The target is the CI repressor from Acetobacter, or possibly one domain of it: MKTVHEIIAEMGGTRKAARLLSLPPSTVQSWKAKGRIPAERVLEIEAASGIDRACLRPDLFGDEQKVNEGIAA

The binder is a nanobody of 121 residues, which starts as: QVQLVESGGGLVQAGGSLRLSCAASGRTDSITTSGWFRQAPGKEREFVAVVDASGDDTDYAHSVKGRFTISRDNAKNTVYLQMNSLKPEDTAVYYCAVSILTSSGRYKLYWGQGTQVTVSS

Predicted complex (target, then binder):
Amino acid sequence: MKTVHEIIAEMGGTRKAARLLSLPPSTVQSWKAKGRIPAERVLEIEAASGIDRACLRPDLFGDEQKVNEGIAA
Amino acid sequence: QVQLVESGGGLVQAGGSLRLSCAASGRTDSITTSGWFRQAPGKEREFVAVVDASGDDTDYAHSVKGRFTISRDNAKNTVYLQMNSLKPEDTAVYYCAVSILTSSGRYKLYWGQGTQVTVSS
Repeated sequence: MKTVHEIIAEMGGTRKAARLLSLPPSTVQSWKAKGRIPAERVLEIEAASGIDRACLRPDLFGDEQKVNEGIAA
Repeated sequence: QVQLVESGGGLVQAGGSLRLSCAASGRTDSITTSGWFRQAPGKEREFVAVVDASGDDTDYAHSVKGRFTISRDNAKNTVYLQMNSLKPEDTAVYYCAVSILTSSGRYKLYWGQGTQVTVSS
């Protein structure tokens, strides 16, 4: 799984990522400090960077059960 | 494994309010993130709101920010979505979801069966 630092580096660093998203660099820096991309920004970042939403937030978009059959296996 | 029991959906007039509940049971000590997603007919499922295990770190979709509030009661392993100022475009099946970090370091997403919310004008 990619860390927030790795994600931001793929976008060209904090200042470039902030420019791509039209955000202050301090906002992007706060994501790196927190270690988590805000869920509301995931689709924006996917659109701006091409990084899959499942890589950005695997806890929200990662491995999923498509059907409610066999919760335990 | 974890089981999710959703409640609180229904029919409401525009401008009204509903409160959704999602009670988790089973392996709840490994839940890292709890949230709500929704799916309107003919649309992809979309993110609505999420809260971390502590209850302190919340996020909302732009379309619901200021109107919906997610919260959790860790003693009851229950997550709530307070929906105010409801609009017809909020009509959807709302799904509770939890994310569990497994011992292998992978996240597993568990979903409820969904609860219908219908907002009439």

The site on the target includes Lys34, Ala39, Glu40, Arg53, Pro58, Asp59, Leu60, Phe61 and Glu64 in helices, with Met1, Arg36, Ile37, Pro38, Arg57 and Gly62 in loops. It offers both kinds of charge alongside a few hydrophobic side chains. Every structure and binding effect described here is computed, not measured. Residues are numbered sequentially along each chain, without an antibody numbering scheme.

The starting design has no reliable predicted pose on the target. The first step changes the binder's Ile100 to Val, in CDR3, and is predicted to make little difference to binding. Valine is one carbon smaller and similarly branched. Neither version settles on the target, so there are no contacts to compare, and the starting design stays.

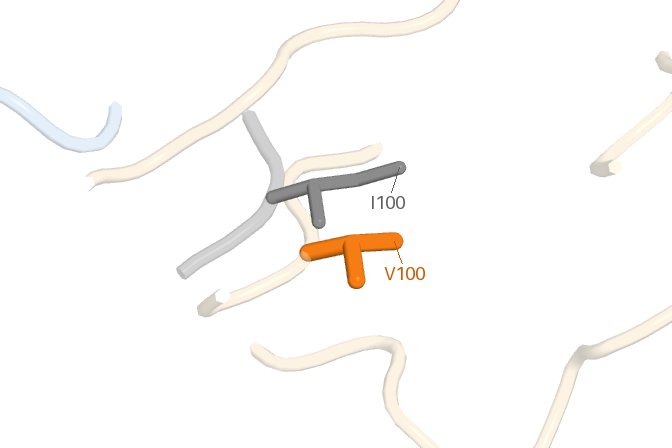
Ile100 to Val, with no target residue near enough to draw; close-ups show the old side chain in gray, the new one in orange and target residues in blue. In every panel, a dashed line is a polar contact in that particular model; the text goes by what most predictions agree on, which may be fewer bonds.

With the next edit, Asp57 to Asn in CDR2, binding probably improves by a large margin. The nanobody now has a defined pose, with Asn57 resting against the target's Arg36. The edit removes a negative charge while keeping nearly the same shape. That contact does not explain the gain, since aspartate would normally suit an arginine neighbor too. This becomes the best design so far.

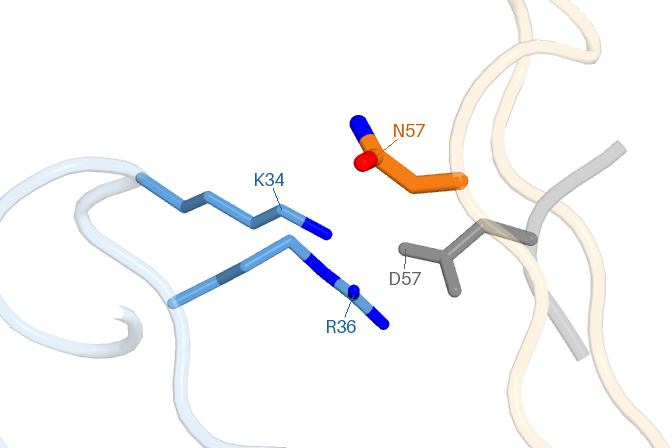
Asp57 to Asn, shown with the target's Lys34 and Arg36.

The combined effect of Thr33 to Ser, Val50 to Thr and Leu109 to Ile is predicted to be strongly detrimental. Beforehand, Thr33 in CDR1 hydrogen-bonds to and presses against the target's Asp59, Val50 in CDR2 lies against Leu60, and Leu109 in CDR3 just grazes Asp59, Leu60 and Asp63. Afterward there is no reliable pose. Putting a hydroxyl beside the target's leucine could be costly, but any of the three edits might be responsible, and none is kept.

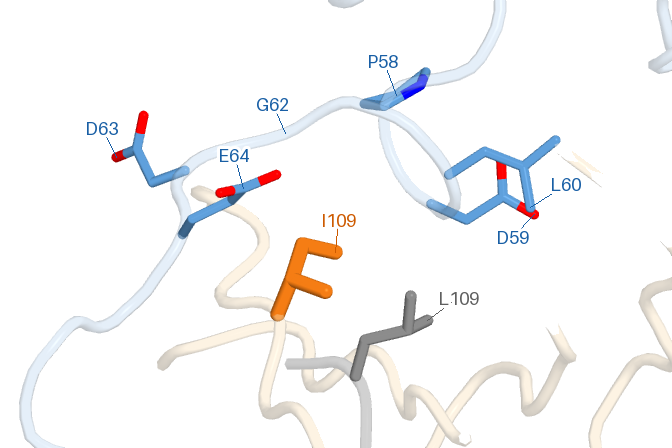
Leu109 to Ile, shown with the target's Pro58, Asp59, Leu60, Gly62, Asp63 and Glu64.

If Ser99 to Arg is introduced in CDR3, binding is expected to weaken sharply. The small serine sits against the target's Asp59 and hydrogen-bonds to its backbone. An arginine near an aspartate sounds attractive, yet the variant has no dependable pose. A likely reading is that the long side chain cannot fit where serine makes its close bond. Ser99 stays.

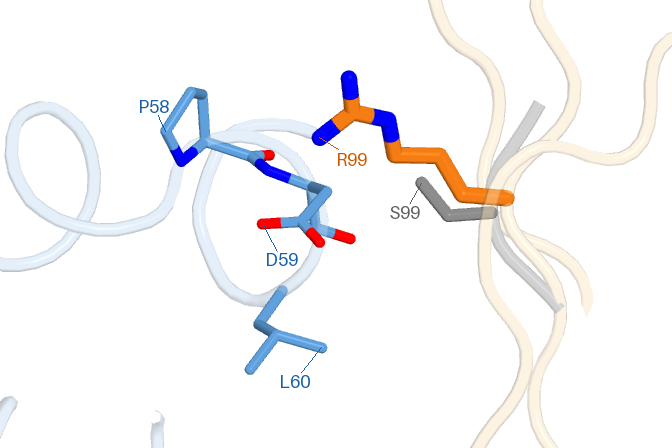
Ser99 to Arg, laid onto the earlier design's pose, with the target's Pro58, Asp59 and Leu60.

The next step changes the binder's Thr33 to Asn, Asp59 to Glu and Leu109 to Arg, which together make it a better predicted binder. Asn33 keeps the hydrogen bond to the target's Asp59, though not threonine's packing. Glu59, in CDR2, keeps the salt bridge to the target's Arg57, along with the packing and backbone hydrogen bond at Ala39. It gives up the Arg36 salt bridge and the Pro38 contact, but also escapes a close approach to the like-charged Glu40. Arg109 lies against Leu60 and hydrogen-bonds to the backbone of the target's Asp59 and Leu60, which a leucine side chain cannot do.

The pose shifts as well. In the binder's framework, Phe37 meets the target's Phe61, Glu44 forms a salt bridge with Arg53, and Phe47 moves from Glu40 to Leu60. The binder's Asn57 leaves Arg36, and Ser99 loses its packing against the target's Asp59. No single edit can take the credit, and all three are carried forward.

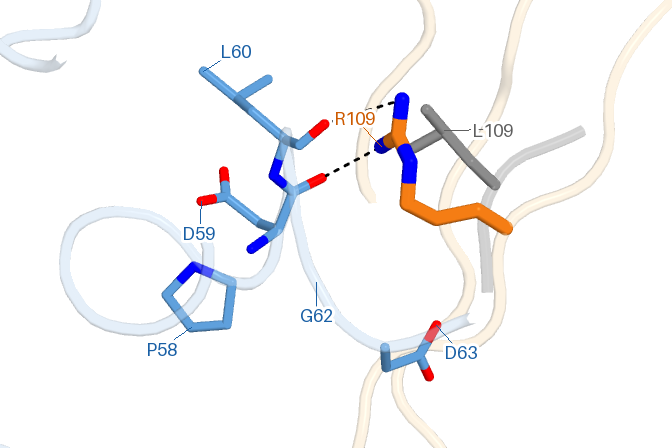
Leu109 to Arg, shown with the target's Pro58, Asp59, Leu60, Gly62 and Asp63.

For the Ser99 to Leu variant, binding probably deteriorates. Leucine touches the target's Asp59 but cannot replace serine's hydrogen bond to its backbone. As the pose moves, the binder's Lys65 reaches Glu40, while Asn33 loses its bond to Asp59, Phe37 leaves Phe61 and Tyr107 leaves Pro58. Together with the arginine result, this suggests that position 99 suits a small hydrogen-bonding side chain. Serine is retained.

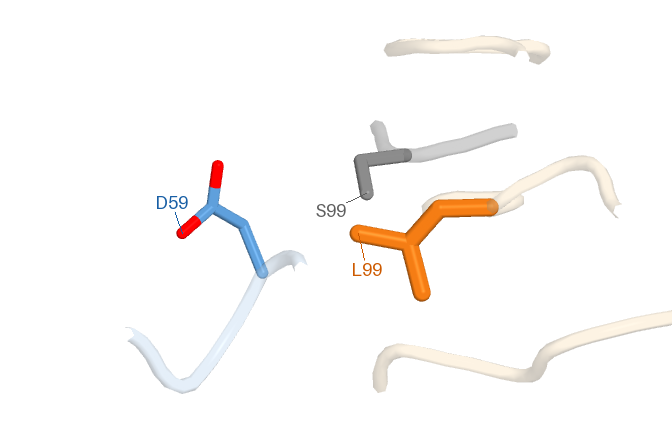
Ser99 to Leu, shown with the target's Asp59.

The predicted effect of Asn33 to Lys, Arg106 to Tyr and Lys108 to His is heavily unfavorable, and the variant has no trustworthy pose. Of the three original residues, only Asn33 has a steady contact, its hydrogen bond to the target's Asp59. Lysine may be too long for that spot, although the two CDR3 edits could matter indirectly. All three are dropped.

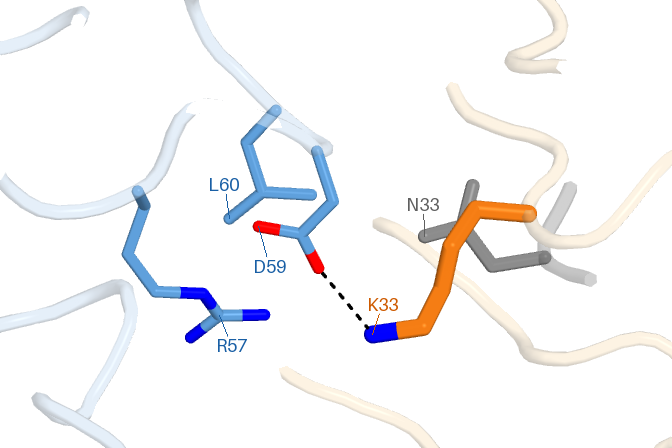
Asn33 to Lys, shown with the target's Arg57, Asp59 and Leu60.

If Glu59 to Asp, Arg106 to Tyr and Tyr107 to Met go in together, binding is expected to become much weaker. In the best design so far, Glu59 engages the target's Ala39 and Arg57, Tyr107 covers Pro58 and Asp59, and Arg106 has no steady partner. The variant no longer settles on the site. It shortens one contacting side chain and takes the ring from another, and these effects cannot be separated, especially as aspartate at 59 supported a pose earlier. The edits are discarded.

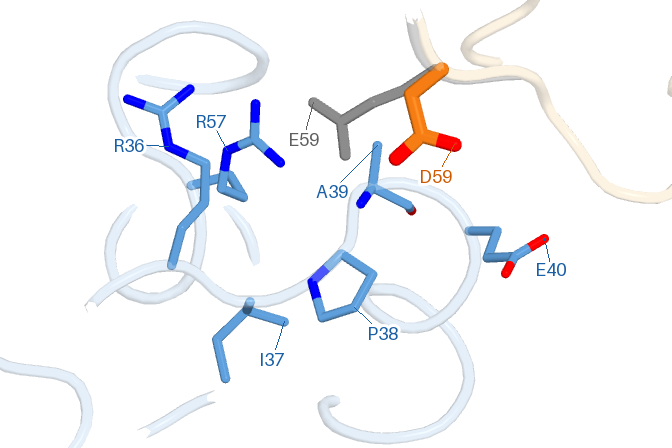
Glu59 to Asp, laid onto the earlier design's pose, with the target's Arg36, Ile37, Pro38, Ala39, Glu40 and Arg57.

Pairing Ile100 to Val with Gly105 to Asp leaves the nanobody binding about as well as before in the predictions. Neither isoleucine nor valine at 100 makes a steady contact. Gly105 has none either, and the new aspartate only brushes the target's Met1 as the pose shifts. Both CDR3 positions appear peripheral to the interface, and neither edit is adopted.

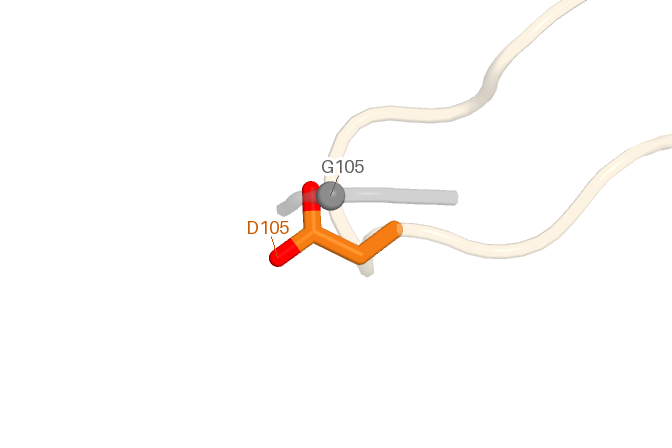
Gly105 to Asp, with no target residue close enough to be drawn.

With Gly105 to Asp alone, binding probably remains much the same. Again the pose shifts and the aspartate makes only glancing contact with the target's Met1. The added charge finds no partner, which may be why it counts for so little. Gly105 stays.

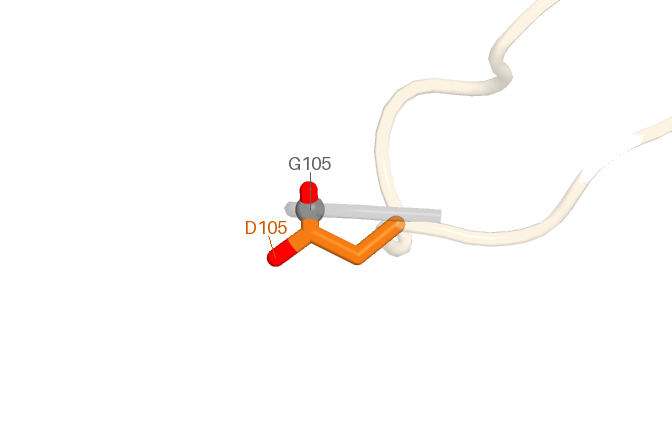
Gly105 to Asp as a single edit, with no target residue within drawing range.

The effect of Thr32 to Ser with Asn57 to Asp is predicted to be favorable. Position 32, in CDR1, has no steady contact before or after. Asn57 has none in this pose either, but Asp57 forms salt bridges with the target's Lys34 and Arg36. The binder's Glu59 also comes to rest on Arg36 and now pairs with both that residue and Arg57.

The new charge pairs are a plausible source of the gain, though the serine edit is not tested separately. This step reverses the earlier Asp57 to Asn, which was predicted to help greatly, so the value of a charge here seems to depend on the rest of the binder and how it sits. Both edits join the best design so far.

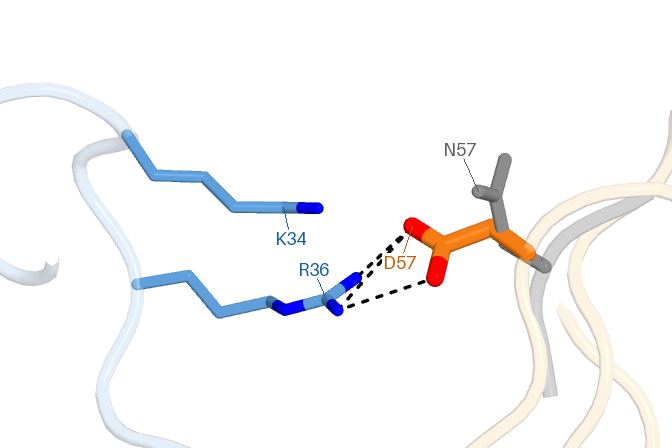
Asn57 to Asp, shown with the target's Lys34 and Arg36.

If Glu59 to Asp, Arg106 to Lys and Arg109 to Ile are introduced, predicted binding falls steeply and no reliable pose remains. Arg106 has no steady contact to lose. Glu59, however, links the target's Arg36, Arg57 and Ala39, and a shorter acid may not reach all three in this arrangement. Isoleucine cannot make Arg109's hydrogen bonds to the backbone of the target's Asp59 and Leu60. Either loss could contribute, and the edits are set aside.

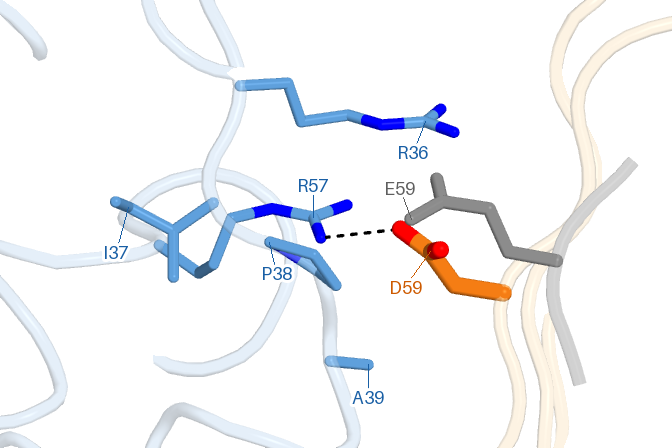
Glu59 to Asp, shown with the target's Arg36, Ile37, Pro38, Ala39 and Arg57.

Changing Tyr107 to Ile makes the nanobody a poorer predicted binder. Tyrosine lies across the target's Pro58 and Asp59, whereas isoleucine reaches only Asp59. The pose shifts, and Arg109 gains contacts with Phe61 and Gly62, including a hydrogen bond to the Gly62 backbone. These apparently do not make up for the lost proline contact, a kind that flat aromatic rings make well. Tyr107 is kept.

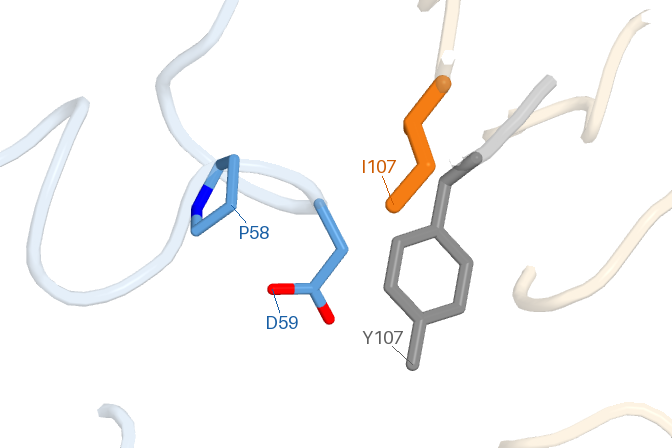
Tyr107 to Ile, shown with the target's Pro58 and Asp59.

For the variant with Glu59 to Trp and Arg109 to Leu, binding probably deteriorates severely, and the pose becomes uncertain. Tryptophan puts a bulky, uncharged ring where glutamate pairs with the target's Arg36 and Arg57. Leucine removes the side chain's hydrogen bonds to the backbone of the target's Asp59 and Leu60. Two sets of polar contacts go at once, so their shares are unknown. Neither edit is carried forward.

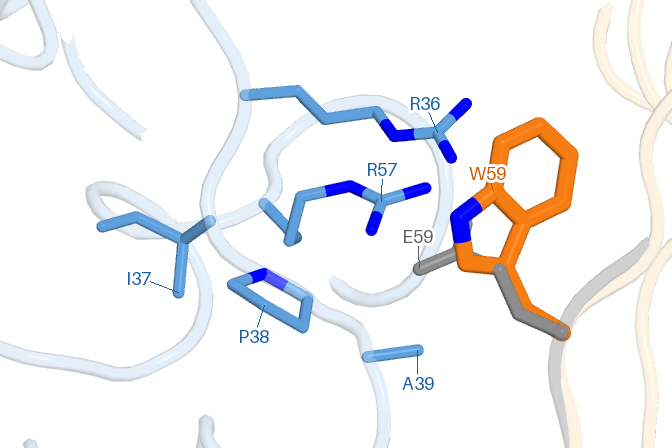
Glu59 to Trp, laid onto the earlier design's pose, with the target's Arg36, Ile37, Pro38, Ala39 and Arg57.

The effect of Asn33 to Arg is predicted to be detrimental. Arginine turns the hydrogen bond with the target's Asp59 into a salt bridge, but also brings positive charge close to the target's Arg36 and Arg57. The binder's Glu59 loses its packing on Arg36, while His62 gains contact with Glu40, and Arg109 with Phe61 and Gly62. Repulsion may outweigh the new pairing, a reminder to look at every neighbor of a charge. Asn33 stays.

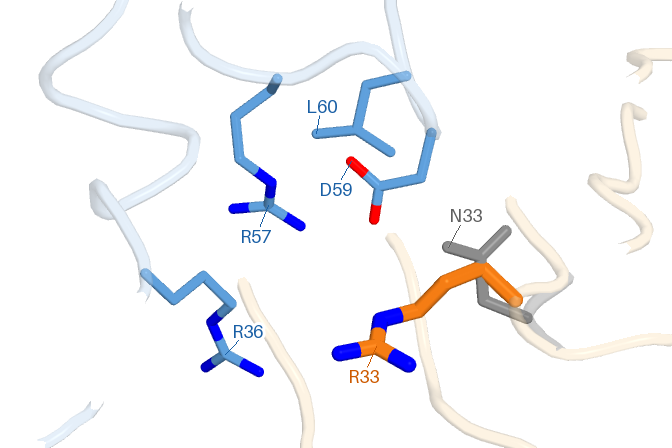
Asn33 to Arg, shown with the target's Arg36, Arg57, Asp59 and Leu60.

If Glu59 to Pro is introduced, binding is expected to weaken drastically, with no dependable pose left. Proline has no carboxylate for the target's Arg36 and Arg57, and lacks the backbone NH that can donate a hydrogen bond. It may also distort this stretch of CDR2. As a lone edit, it shows the position's importance in the predictions without separating lost contacts from backbone strain. Glutamate is retained.

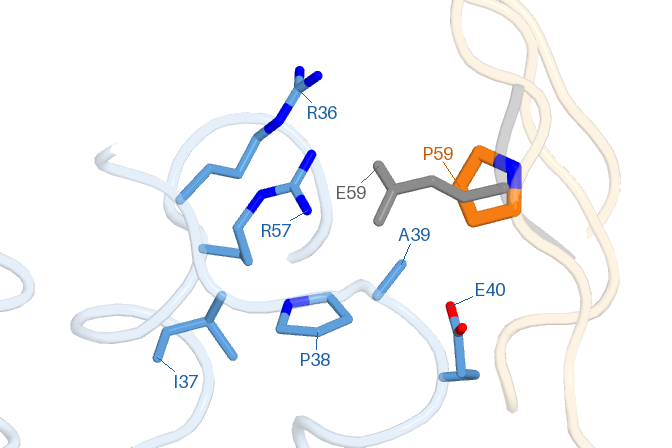
Glu59 to Pro, shown with the target's Arg36, Ile37, Pro38, Ala39, Glu40 and Arg57.

Changing Tyr107 to Glu makes the design bind worse in the predictions. Like isoleucine, glutamate still touches the target's Asp59 but loses Pro58. An acid is also an unpromising neighbor for aspartate, though the shared loss suggests that covering the proline is what matters. The edit is not kept.

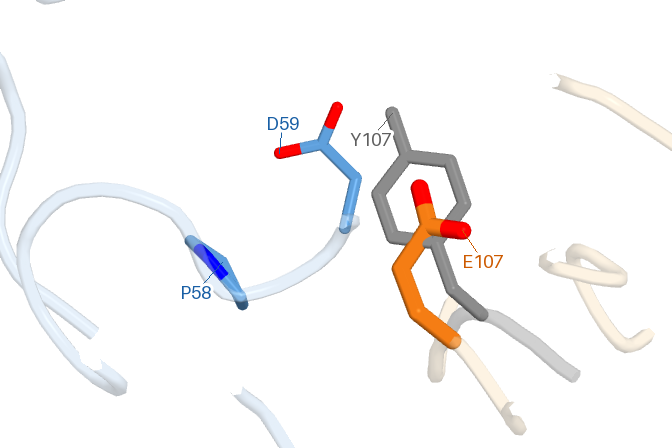
Tyr107 to Glu, shown with the target's Pro58 and Asp59.

The best design overall carries Thr32 to Ser, Thr33 to Asn, Asp59 to Glu and Leu109 to Arg, with position 57 back at its original aspartate. It has a confidently modelled interface and is predicted to bind far better than the start. Its sequence is: QVQLVESGGGLVQAGGSLRLSCAASGRTDSISNSGWFRQAPGKEREFVAVVDASGDDTEYAHSVKGRFTISRDNAKNTVYLQMNSLKPEDTAVYYCAVSILTSSGRYKRYWGQGTQVTVSS

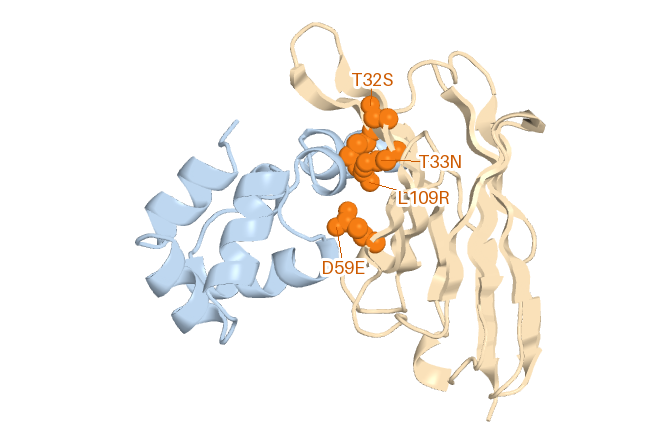
The whole final complex, with the target in pale blue, the binder in pale orange and the side chains that differ from the start as orange spheres.

For this target, the predictions favor acids in CDR2 facing the basic patch. In the final pose, the binder's Asp57 pairs with the target's Lys34 and Arg36, while Glu59 pairs with Arg36 and Arg57 and bonds to the Ala39 backbone. Around the target's Pro58, Asp59 and Leu60, they favor a neutral hydrogen-bonding residue such as Asn at binder position 33, a small Ser at 99, an aromatic Tyr at 107, and an Arg at 109 that reaches the backbone. The binder's Phe37, Phe47 and Val50 give Leu60 hydrophobic cover, and the framework's Glu44 and Lys65 pair with the target's Arg53 and Glu40, although none of these is tested on its own.

The predictions argue against bulk at binder position 99, a long positive side chain at 33, proline at 59 and giving up the ring at 107. Variants that replace Glu59 and Arg109 together also fare badly, while the edits tried at 100 and 105 make little predicted difference.